Side-chain substitutions in a minibinder against bacterial flavodoxin

Target, bacterial flavodoxin: MSKIGIFYATGKGDTQKACEYLASKLTAEILPVKDAGSEDFLKFDLLILASPSYGFGELQKDWEAKLETLKNADLSGKKVAILAVGNQERHPDSFCGGTVEFLPCIKKAKLIGATPNDGYKFDHSQSFINGKFIGLAIDTKGDAAYEAKLDKWAKQLKAEL

Starting minibinder, 94 residues: MKNLEALKEIVEEAKKKGNKVIIIINDDPEDLEELEELFPGINVDLAPIDNDDPVSITVYIDDKINGLIYRYTFEVEPDGDAVLIDKKKRKRRR

The site centred on target Tyr54, Gly55 and Phe56, which lay against the binder's strands. Around them were the target loops bearing Lys12, Arg90, His91 and Asp93, and the acidic target residues Glu58, Glu64 and Glu101. All structures and binding changes here were computed from predicted interfaces, and none was measured. Each design was made from the best so far, called the baseline, which was initially the starting sequence. Substitutions were always in the binder.

Tryptophan in place of Ile22, with histidine in place of Ile61, reduced predicted binding. Ile22 had rested against target Gly55, Phe56 and His91, while Ile61 only grazed Phe56. The variant could not be placed reliably on the target, so its contacts offered no explanation.

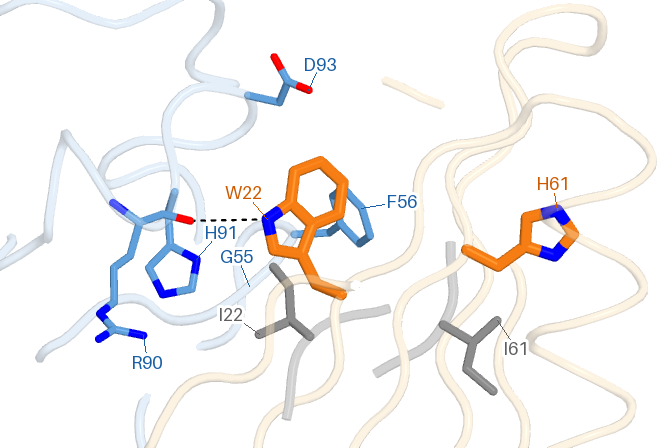
Tryptophan in place of Ile22 and histidine in place of Ile61 (old side chains gray, new orange), with target Gly55, Phe56 and His91 in blue. The close-ups each come from a single predicted structure, whose polar contacts are dashed; a bond that most other predictions lack is treated as absent in the text.

With glutamate in place of Ile24, the design was far superior by the score and became the baseline. Glutamate kept the packing against target Tyr54 and added a hydrogen bond to the target Gly55 backbone. Satisfying that polar group probably outweighed the loss of a hydrogen bond from binder Asp45 to target His91.

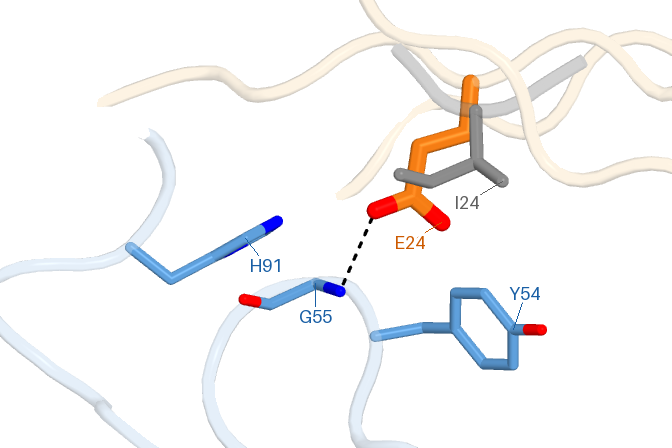
Glutamate in place of Ile24, with target Tyr54, Gly55 and His91.

Glutamate in place of Leu46 underperformed in silico. This second-strand position went from brushing target Lys12 to forming a salt bridge with it, and binder Asp45 regained its bond to target His91. These gains did not explain the result.

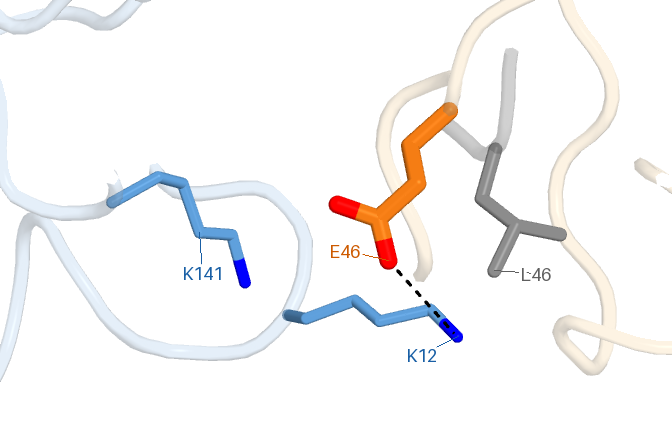
Glutamate in place of Leu46, with target Lys12 and Lys141.

Tyrosines in place of Lys20 and Ile69 greatly reduced predicted binding. Both rings met target Phe56, and Tyr69 hydrogen-bonded to target Glu58. However, the salt bridge from Lys20 to target Asp93 disappeared, as did the bond from binder Arg90 to the target Phe56 backbone. Lost charge pairing, crowding or both may have been responsible.

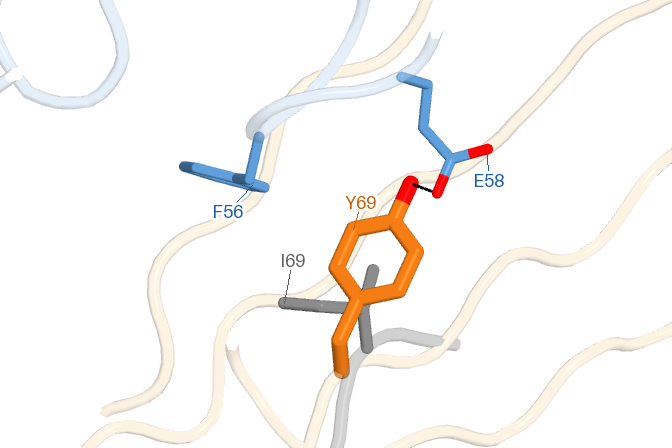
Tyrosine in place of Ile69, with target Phe56 and Glu58.

A design with leucines in place of Ala47 and Ile69 was inferior by the score. Leu47 lay against target Tyr54 as alanine had, but Leu69 scarcely reached target Phe56, and binder Arg90 lost its bond to that residue's backbone. Looser packing there was plausible as a cause, though neither substitution was tested alone.

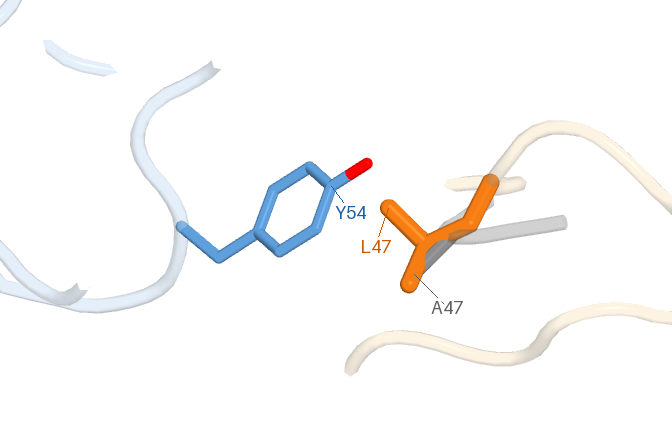
Leucine in place of Ala47, with target Tyr54.

Tyrosine in place of Arg94, at the binder's C-terminus, reduced predicted binding. A backbone hydrogen bond to target His124 gave way to packing against it, apparently a poor exchange even with new contact between binder Ile49 and target Lys12.

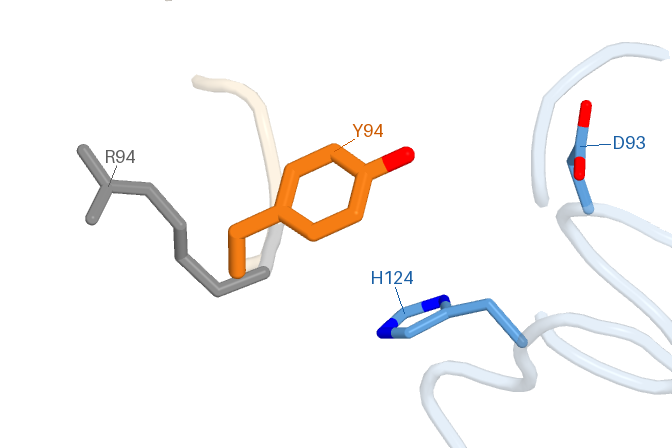
Tyrosine in place of Arg94, with target Asp93 and His124.

Arginine in place of Ala47, together with asparagine in place of Arg94, outperformed the baseline in silico, and both were carried forward. Arg47 stayed against target Tyr54, while Asn94 gave up the backbone bond and only skimmed target His124 and Gln126. The benefit may have been indirect: binder Pro48 and Tyr60 gained packing with target Gly13 and Tyr54, respectively, and binder Asn51 hydrogen-bonded to target Lys12. Neither substitution could be credited separately.

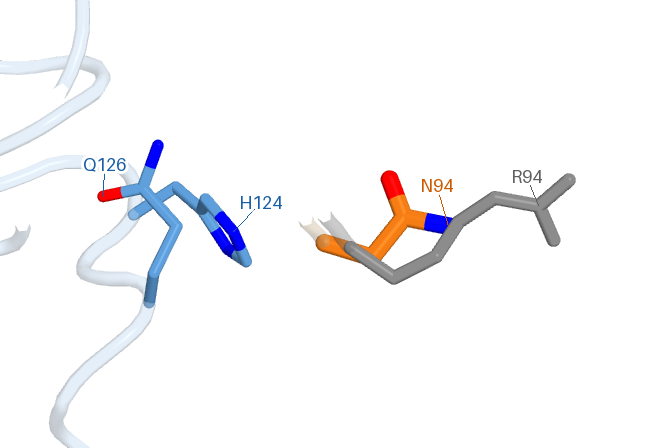
Asparagine in place of Arg94, with target His124 and Gln126.

Proline in place of Asp50 and asparagine in place of binder Asp62 gave a design far inferior by the score. Asn62 still touched target Phe56, but proline removed a salt bridge to target Lys34 and most contact with target Gly11. Those losses, or proline's constraint on the loop, may have outweighed any relief of repulsion from the target's own Asp62.

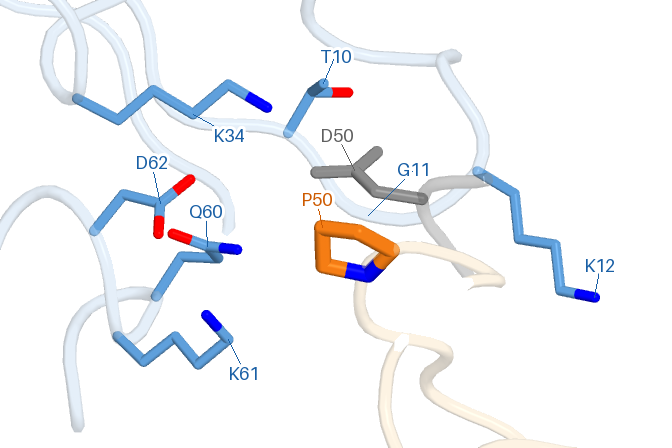
Proline in place of Asp50, with target Thr10, Gly11, Lys34 and Asp62.

Glutamate in place of Pro48 improved predicted binding and joined the baseline. Proline had lain against target Lys12 and Gly13. Glutamate settled among target Thr10, Gly13, Thr15 and Pro52, hydrogen-bonding to the side chain and backbone of Thr15, while its own backbone bonded to target Tyr54. This region of flavodoxins normally holds the flavin cofactor's phosphate, which may explain why a carboxylate suited it. Binder Asp45 also gained hydrogen bonds to target Asn87 and His91.

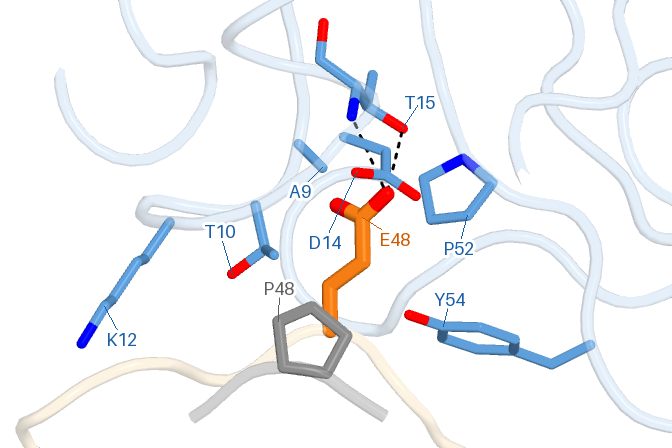
Glutamate in place of Pro48, with target Thr10, Thr15, Pro52 and Tyr54.

With tyrosine in place of binder Asp62, the design underperformed badly in silico. Packing against target Phe56 was replaced by a hydrogen bond to the target Gly55 backbone. The binder shifted, and its Lys20 and Ile22 also lost Phe56, suggesting that the larger ring did not fit the original arrangement.

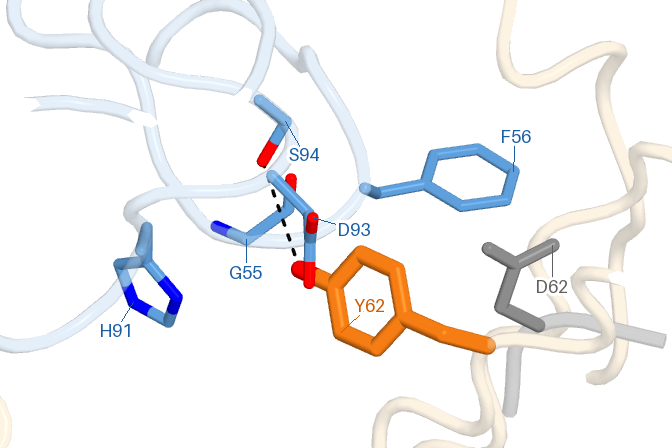
Tyrosine in place of binder Asp62, with target Gly55, Phe56 and His91.

Leucine in place of Lys20 was inferior by the score. It preserved contact with target Phe56 but could not pair with target Asp93. As with the earlier tyrosine, packing alone seemed an incomplete substitute for lysine's long chain and positive tip.

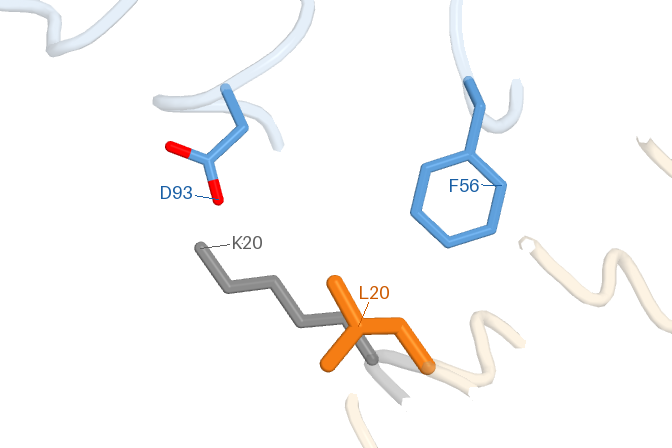
Leucine in place of Lys20, with target Phe56 and Asp93.

Combining leucine in place of Ile69 with asparagine in place of Arg93 reduced predicted binding. Leucine maintained contact with target Phe56 this time, but the short asparagine lost arginine's salt bridge to target Glu101 and hydrogen bond to the target Gly57 backbone. Binder Arg90 again lost its bond to target Phe56, so either substitution could have contributed.

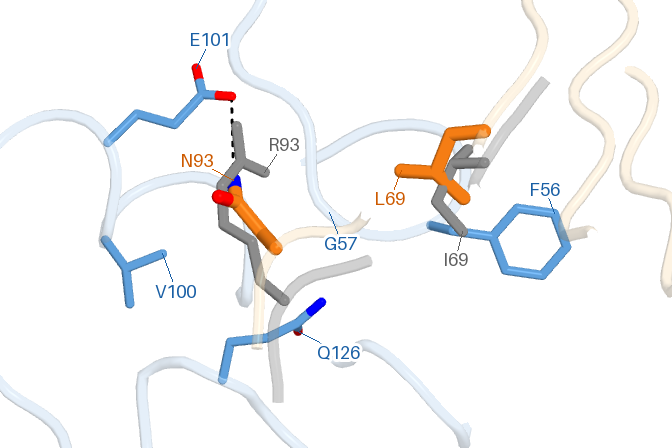
Asparagine in place of Arg93 and leucine in place of Ile69, with target Phe56, Gly57 and Glu101.

Asparagine in place of Glu24, with aspartate in place of Asn94, was far inferior by the score. The binder moved, leaving Asn24 beside target Gln126 and Ile129, whereas glutamate had engaged target Tyr54, Gly55 and by now His91. Asp94 found no lasting partner. Loss of the central glutamate may have unseated the binder.

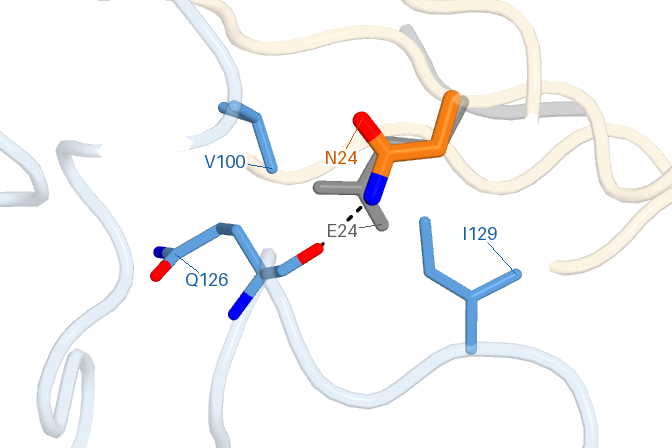
Asparagine in place of Glu24, with the old binder overlaid on the new pose, beside target Val100, Gln126 and Ile129.

Tryptophan in place of Ile22 and isoleucine in place of Glu24 sharply reduced predicted binding. Isoleucine could not supply glutamate's side-chain hydrogen bonds, and tryptophan added bulk beside target Phe56. As in the other Trp22 design, no dependable arrangement emerged, leaving the cause uncertain.

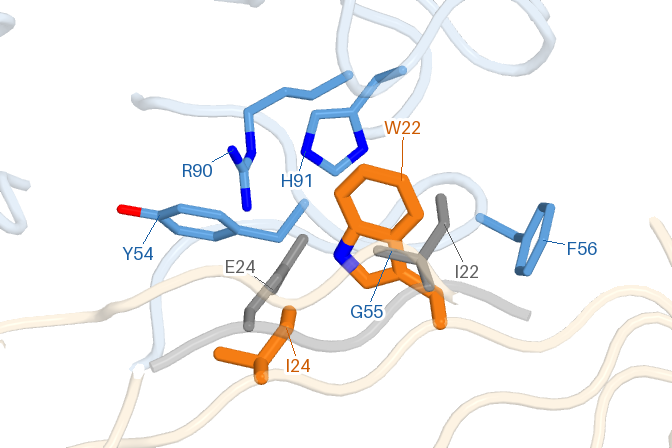
Tryptophan in place of Ile22 and isoleucine in place of Glu24, with target Tyr54, Gly55, Phe56 and His91.

Leucine in place of Glu24, paired with isoleucine in place of Asp45, underperformed by a wide margin in silico. Between them, the acids had hydrogen-bonded to target Gly55, Asn87 and His91. Neither replacement held a stable contact and the binder changed position, suggesting that this patch needed polar partners.

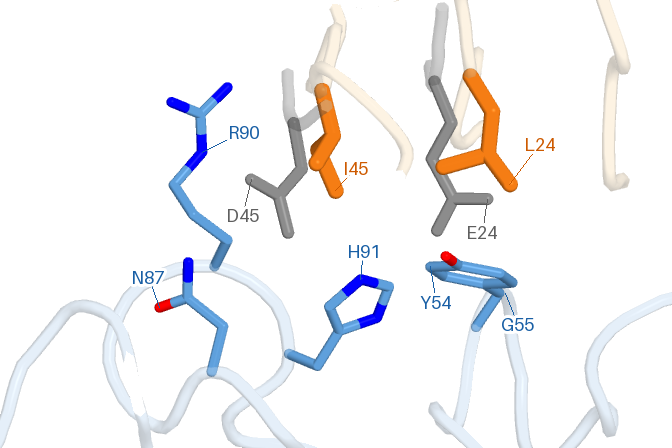
Isoleucine in place of Asp45 and leucine in place of Glu24, with target Gly55, Asn87, Arg90 and His91.

With valine in place of Arg47, predicted binding was reduced. Contact with target Tyr54 persisted, but binder Asp45 and Tyr60 lost hydrogen bonds to target Asn87 and Glu58, respectively. The short, branched side chain may have supported the surrounding interface less well.

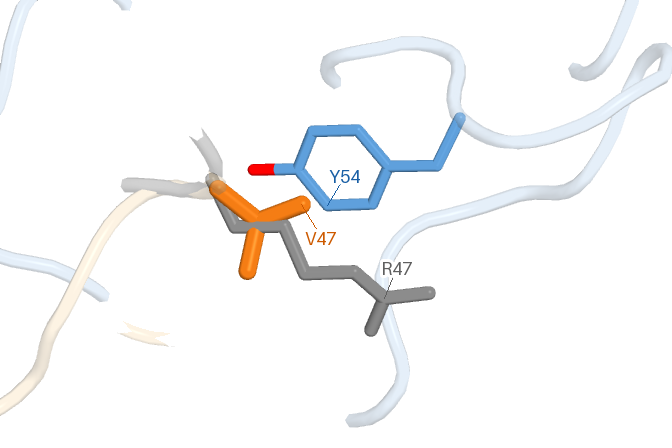
Valine in place of Arg47, with target Tyr54.

Tyrosine in place of Ile22, alongside isoleucine in place of Glu24, was far inferior by the score. Both positions kept their packing, and Tyr22 hydrogen-bonded to target His91. That apparently failed to offset losing the hydrogen bonds from binder Glu24 and Asp45 to target Gly55, Asn87 and His91. Binder Arg47 also came near the similarly charged target Lys61.

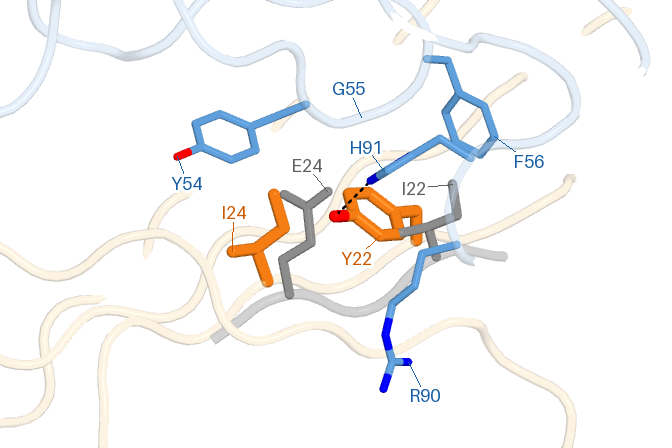
Tyrosine in place of Ile22 and isoleucine in place of Glu24, with target Tyr54, Gly55, Phe56 and His91.

The best design overall carried Glu24, Arg47, Glu48 and Asn94. It was far superior to the start by the score, and its interface was predicted with confidence.

Its sequence: MKNLEALKEIVEEAKKKGNKVIIEINDDPEDLEELEELFPGINVDLREIDNDDPVSITVYIDDKINGLIYRYTFEVEPDGDAVLIDKKKRKRRN

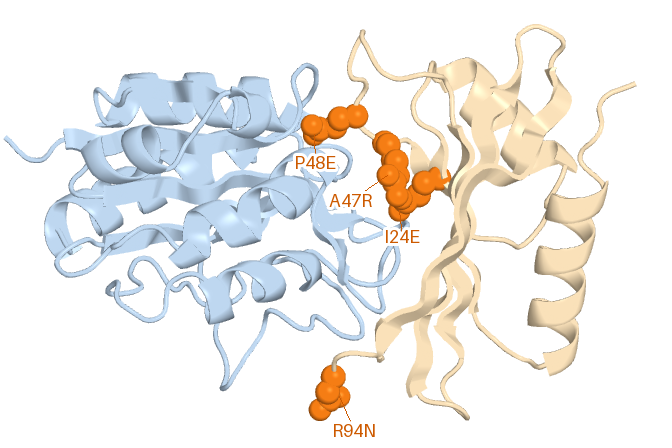
The final complex, with the target pale blue, the binder pale orange and side chains that differ from the start as orange spheres.

The predictions favored carboxylates that combined packing with hydrogen bonds to the target backbone: binder Glu24 at target Tyr54 and Gly55, and binder Glu48 at target Thr15. Binder Asp45 extended this polar network to target Asn87 and His91. Around target Phe56, they favored retaining binder Ile22, Ile69 and the small Asp62, with binder Tyr60 packed alongside. Arginine was preferred to valine at binder position 47. The favored design also paired binder Lys20, Asp50 and Arg93 with target Asp93, Lys34 and Glu101, respectively.

The predictions argued against new aromatic rings around target Phe56, hydrophobic or shorter replacements for binder Glu24, and giving up those salt bridges, although much of this evidence came from paired substitutions. An added salt bridge, as at binder position 46, did not by itself ensure improved predicted binding.